# A minibinder against a DUF4304 domain-containing protein

The target was a DUF4304 domain-containing protein from *Pseudomonas helleri*.

Target sequence: MTAISKIFGTVSKQLGFKGCGSTLFIEYESYFLTVNLQKSSHGEGFYINVAITYKQLLDSNTTELGSTTTYKKCLSTLPSHVDFRAENIPQAPYTQNDFDKLASHKDSNTIKDCLQKALEAVIDFTHKNHDRSTIRKLKEANIFPAIIMKSV

Starting binder sequence: MSKEEMIKEAEEIRKEYIKAGGDEEYANMLFGRLLDAANSENFFNEYMKFKHLKKIAEKLKKQNQ

Computed backbone of the complex, before any changes:
């Protein structure tokens, strides 16, 4: 486990994310929010992968996962419904360049502050915009580059 | 199994999933993520998502019979 991965886990859990391993989640009434820190294969930076999984749709595209308990155990290996990177939310207070610079910095406080800011923005964005019609409208307006399953 | 073999298998599963009626844009995004993760500790987890897609593709084929 890299130092930035450990900090990501710590910061995520302080913000309410749960789980073990590389993919962590928050469970809400109608959906799961998942986050994953991924080392870039083409540079020295990192991506924060974000996903929304709607409880209503679990039986339509992932029929072997008909329970939320089974979903929580398998999060890191399962498809989701809305997928995007943290820097792609509208008006994100950070850029991919900020994440790329983290790989060359060894100051844990700088890494922690960046990850906390990014994760707080992700939580706030999804709280405000998770509704299925809202998510589709944001993508259709070309202000939210996300991959959205057709069932959404 | 090597990473190149896993990537080739995932590519075949992507095609199978799409042919069975699966979401093409989603499958293509997932494959791009696998390639992006080639030198990442996330690679195996991204690969395992394709093993799950294969199970979904098999179910879709049965539903179309």
């Amino acid at each position: 486990m890299t130092a930035i991965s450990k900090i990501f886990g710590t910061v995520s859990k302080q913000l309410g994310f749960k789980g073990c391993g590389s993919t962590l989640f928050i469970e809400y009434e109608s959906y799961f929010l998942t986050v994953n820190l991924q080392k870039s294969s083409h540079g020295e930076g990192f991506y924060i992968n974000v996903a929304i999984t709607y409880k209503q749709l679990l039986d339509s595209n992932t029929t072997e996962l008909g329970s939320t308990t089974t979903y929580k155990k398998c999060l890191s290996t399962l498809p989701s419904h809305v997928d995007f990177r943290a820097e792609n939310i509208p008006q994100a207070p950070y850029t991919q360049n900020d994440f790329d610079k983290l790989a060359s910095h060894k100051d844990s406080n700088t890494i922690k502050d960046c990850l906390q800011k990014a994760l707080e923005a992700v939580i706030d964005f999804t709280h405000k915009n998770h509704d299925r019609s809202t998510i589709r409208k944001l993508k259709e307006a070309n202000i939210f580059p996300a991959i959205i399953m057709k069932s959404v | 199994m090597s990473k190149e073999e896993m990537i080739k298998e995932a590519e075949e599963i992507r095609k199978e999933y799409i042919k069975a009626g699966g979401d093409e844009e989603y499958a293509n995004m997932l494959f791009g993520r696998l390639l992006d993760a080639a030198n990442s500790e996330n690679f195996f987890n991204e690969y395992m998502k394709f093993k799950h897609l294969k199970k979904i593709a098999e179910k879709l084929k049965k539903q179309n019979q």

All structures and binding outcomes described here came from computational prediction rather than measurement.

## The middle of helix 3

The first mutant carried K49E in the binder's helix 3, where the lysine rested against target loop residues T77 and L78. Swapping in glutamate gave a weaker predicted binder than the starting design, which remained the template. No reliable pose emerged. A shorter, negative side chain may be ill suited to the backbone carbonyls of this loop.

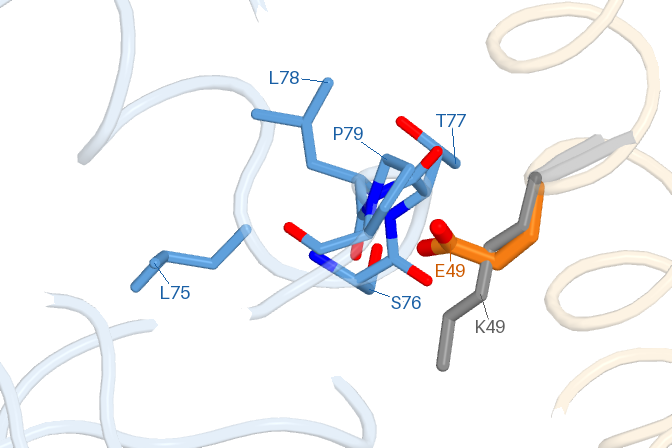
K49E overlaid on the template's pose beside target residues L75 to P79, with the old side chain gray, the new one orange and the target blue. In every panel, a dashed line is a polar contact in that particular model; only those that persist from model to model count as bonds in the text.

E46Y, on the same helix, replaced a glutamate that had no stable contact with the target. In this mutant, predicted recognition improved, and it became the template. The tyrosine hydrogen-bonded to target strand residues N36, Q38 and N49 and packed against Q38, suggesting that a long side chain with a hydroxyl suited this cluster of amides. Binder K49 also gained hydrogen bonds to the backbone of target S76 and L78, although binder D23 and D36 each gave up a contact.

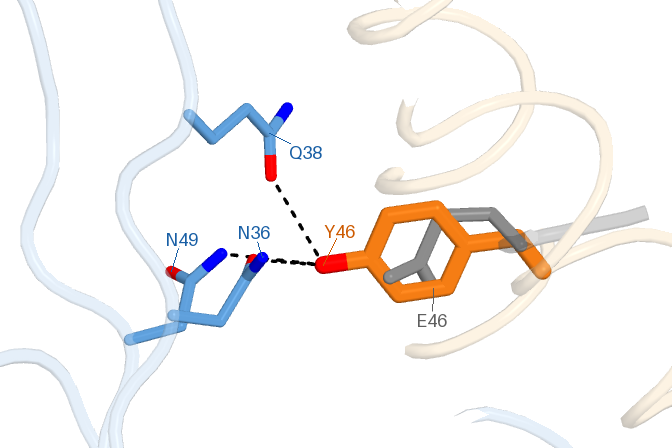
E46Y with target N36, Q38 and N49.

## Position 33 and the flanks of helix 3

R33Y altered the binder's helix 2, where the arginine lay against target N49 and formed a salt bridge with target D83. All told, the mutant was predicted to bind far more weakly than the template. Its placement was uncertain, but tyrosine has no positive charge to offer D83, a likely part of the cost.

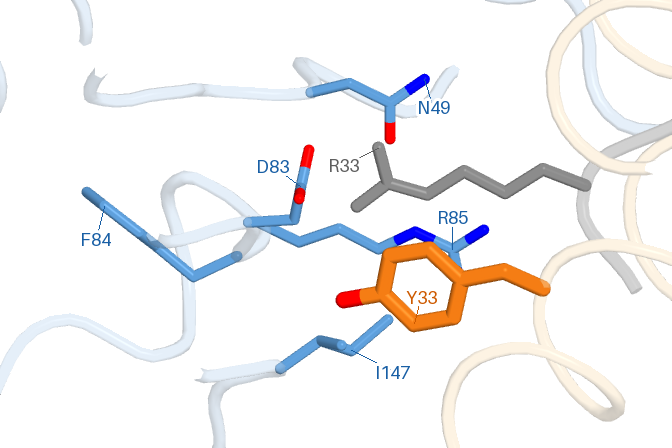
R33Y with target N49, D83, F84 and R85.

The next mutant combined R33L, at the same salt bridge, with K49R, at the lysine bonded to the target's S76 and L78 backbone. Compared with the template, it showed a large loss of predicted affinity and had no dependable pose. Leucine cannot pair with D83, and arginine might fit the loop poorly, but the two effects could not be separated.

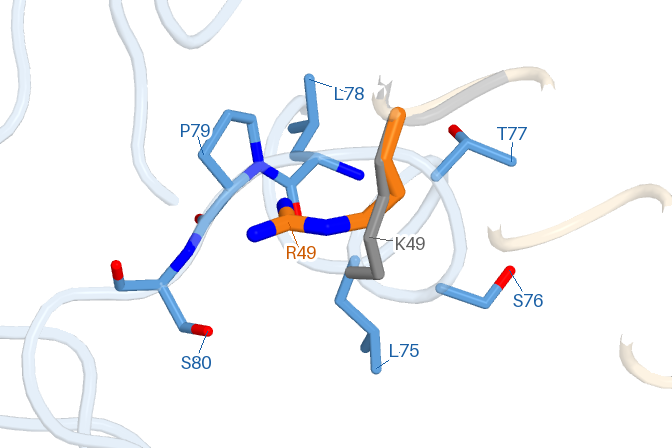
K49R overlaid on the template's pose beside target residues L75 to S80.

R33K kept a positive charge opposite target D83. When it was introduced, the modelled complex was much weaker, with its geometry unresolved. Charge alone therefore seemed insufficient: arginine's longer reach and flat guanidinium group may be needed to engage D83 and N49 together.

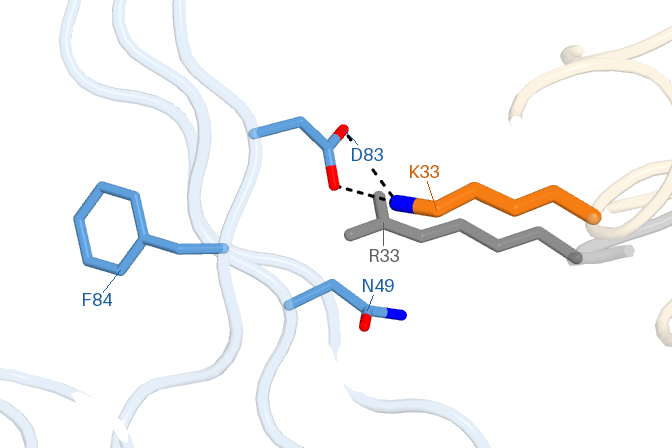
R33K with target N49, D83 and F84.

N42K and I56V were made together in helix 3. Binder N42 hydrogen-bonded to target S22, N36 and the L37 backbone, whereas I56 only grazed target N61 and P79. With these changes, predicted binding fell sharply and the binder could not be placed with confidence. Losing a compact amide that both donates and accepts hydrogen bonds was a plausible cause, though I56V may also have contributed.

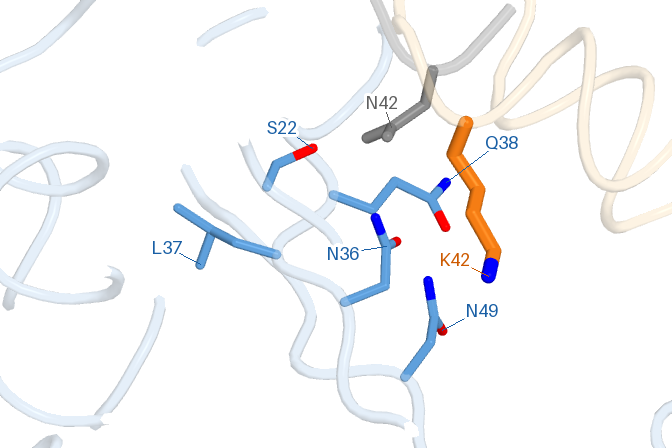
N42K with target S22, N36, L37 and Q38.

H52K replaced a helix 3 histidine that leaned on target L78 and P79. Swapping in lysine left a far weaker predicted binder with no settled pose. A ring presumably covers these nonpolar residues better than a flexible, charged chain.

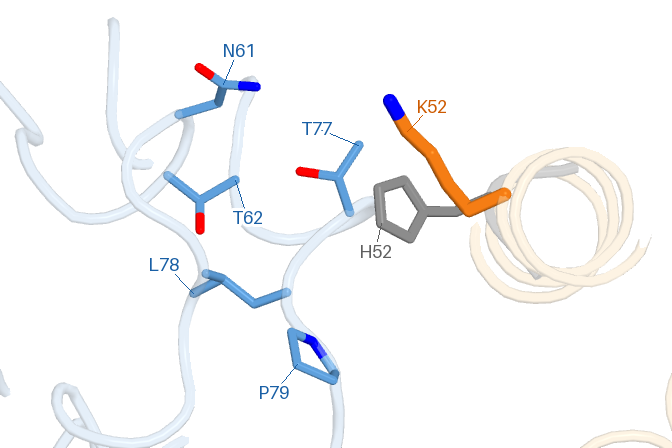
H52K with target T77, L78 and P79.

## The connecting loop and the helices beside it

A38G lay in the binder's loop between helices 2 and 3, at an alanine without a lasting target contact. In this mutant, predicted recognition was better than in the template, so the change was carried forward alongside E46Y. Glycine made no steady contact either, but binder E41 gained a hydrogen bond to the target's S22 backbone. The benefit was probably indirect, perhaps because glycine allows a wider range of backbone angles in the turn.

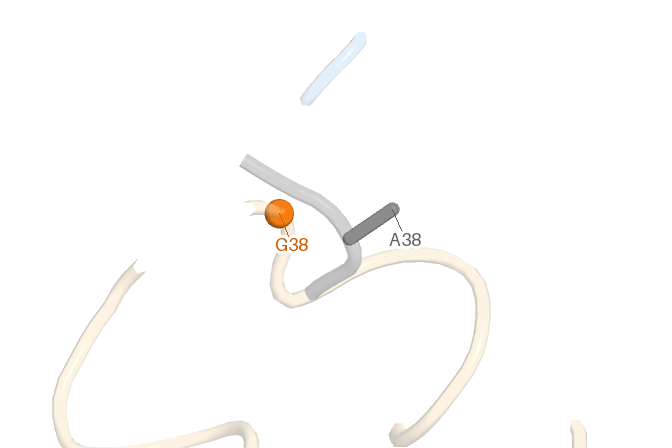
A38G, with no target residue near enough to be drawn.

A37Y was paired with K49F. Binder A37, in the loop, only brushed target Q38, while K49 packed on target T77 and L78 and now bonded to the L75 and L78 backbone. Overall, the mutant was expected to bind much more weakly, and no convincing pose was found. Phenylalanine cannot donate those hydrogen bonds and tyrosine may have crowded the loop, but neither was tested alone.

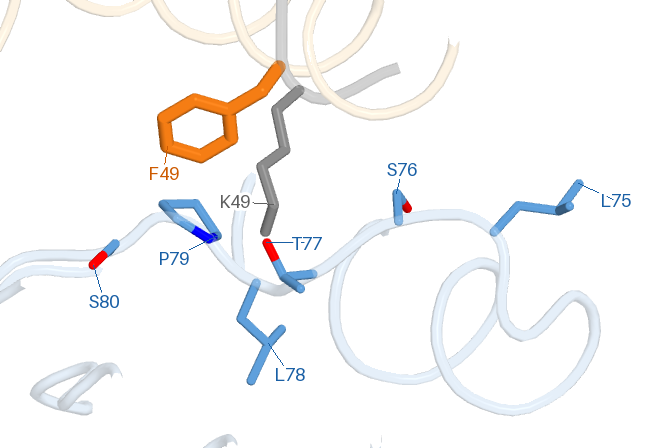
K49F with target residues L75 to S80.

R33P and Y46D together replaced the binder's partner for target D83 and the tyrosine bonded to target N36, Q38 and N49. Relative to the template, computed affinity dropped steeply, leaving the arrangement undefined. Proline tends to disrupt helices and aspartate lacks tyrosine's reach, so either could have been responsible.

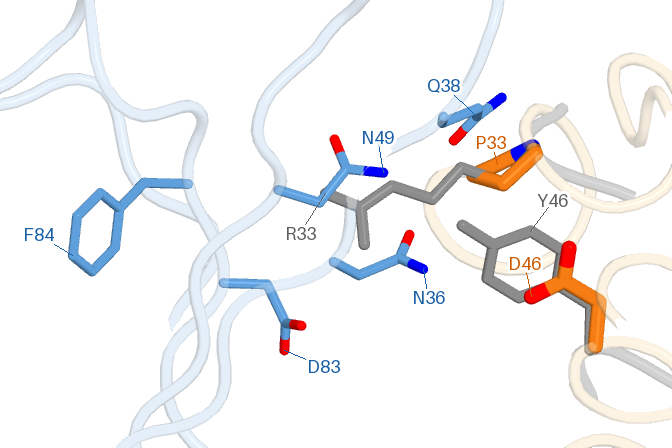
R33P and Y46D overlaid on the template's pose near target N36, Q38, N49 and D83.

R33D reversed the charge of the binder residue bridging to target D83. Once it was introduced, the predicted complex was far weaker and lacked a trustworthy pose. Repulsion between the aspartates may have compounded the loss of arginine.

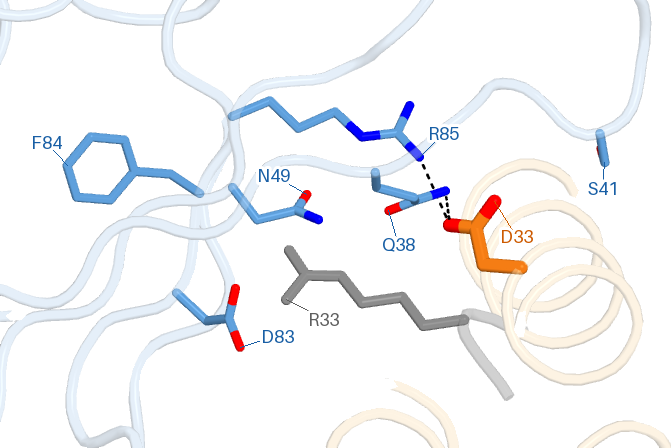
R33D with target N49, D83 and R85.

R33Q put a neutral amide in place of the arginine contacting target N49 and D83. With this change, predicted binding went down heavily, and the binder's position was again in doubt. Hydrogen-bonding capacity apparently could not stand in for arginine's combination of charge and shape.

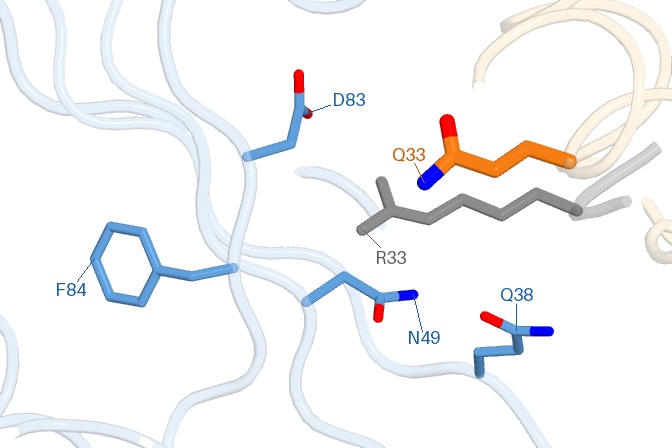
R33Q with target Q38, N49 and D83.

L53A shortened a helix 3 leucine that sat against target P79. Swapping in alanine produced a much weaker predicted binder that could not be reliably positioned. A methyl group probably left the proline poorly covered, and may also have loosened the binder's own packing.

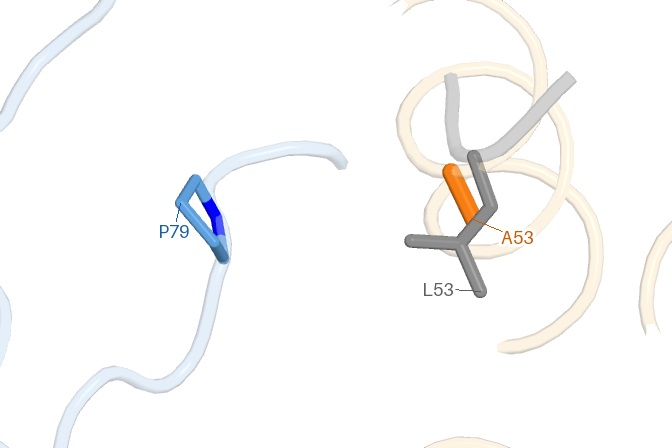
L53A with target P79.

E25N and R33N both fell in helix 2. Binder E25 formed a salt bridge with target K139 and packed on I147, while R33 paired with target D83. In this mutant, predicted recognition was far poorer than in the template, with no clear pose. Both salt bridges lost their binder charge, but since every single replacement of R33 had been costly, the result said little about E25.

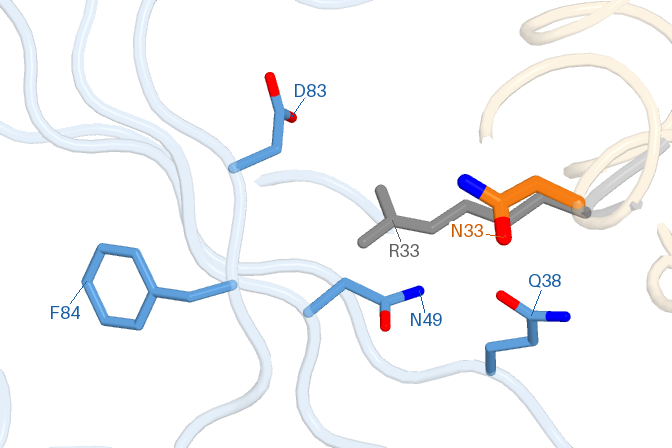
R33N overlaid on the template's pose near target Q38, N49 and D83.

## Loop side chains and the far end of helix 3

A37S and N39D changed two binder loop residues, an alanine in marginal contact with target Q38 and an asparagine with no regular partner. Taken together, they were predicted to strengthen binding, and the mutant became the template. S37 hydrogen-bonded to target Q38, and D39 packed against target K39 and bonded to its backbone. Binder L35, D36 and E41 gained contacts with target S41, Y47 and S22, respectively, while binder Y46 lost its bond to Q38. Small polar side chains seemed to suit this strand, although neither change could be credited separately.

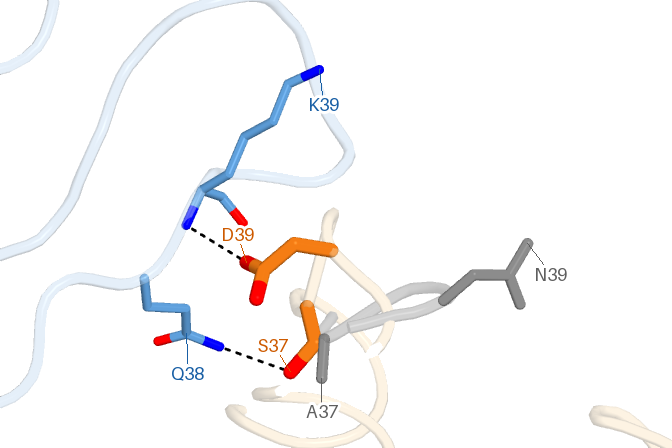
A37S and N39D with target Q38 and K39.

I56K replaced a helix 3 isoleucine that scarcely reached target P79. Compared with the template, the mutant showed a large loss of predicted affinity. The lysine found no stable partner. Binder H52 gained packing on target T77, but binder Y26 lost its contacts with target P79 and the S80 backbone, and binder D23 no longer packed on target M149. The isoleucine may thus have supported neighbouring binder residues, a role its slight target contact did not reveal.

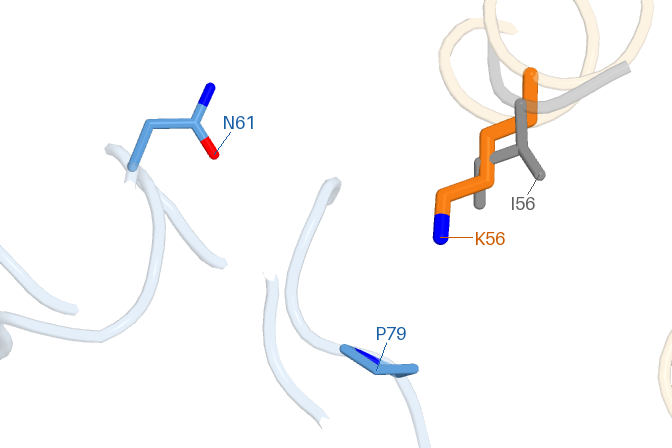
I56K with target N61 and P79.

## The interface as a whole

The best design carried A37S, A38G, N39D and E46Y. It was predicted to bind far better than the starting design, through a confidently modelled interface.

Final binder sequence: MSKEEMIKEAEEIRKEYIKAGGDEEYANMLFGRLLDSGDSENFFNYYMKFKHLKKIAEKLKKQNQ

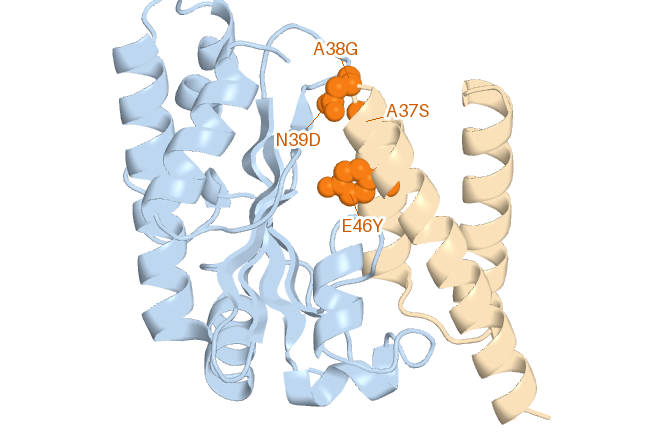
The final complex, with the target pale blue, the binder pale orange and side chains that differ from the start as orange spheres.

The predictions favored arginine at binder position 33, facing target D83 and N49; even lysine was a poor substitute. Against the target loop from L75 to P79, they favored lysine at 49 for backbone hydrogen bonds, histidine at 52 and leucine at 53 for packing, and isoleucine nearby at 56.

The target's polar strands were best matched by tyrosine at binder position 46 and a loop of S37, G38 and D39. Binder D36 and N42 supplied further hydrogen bonds, while E25, Y26 and M29 covered target I147, though none of these five was changed alone. The predictions argued against replacing binder R33, making position 49 acidic, shortening L53, or putting lysine at 52 or 56. The gains came instead from positions that began with little or no target contact.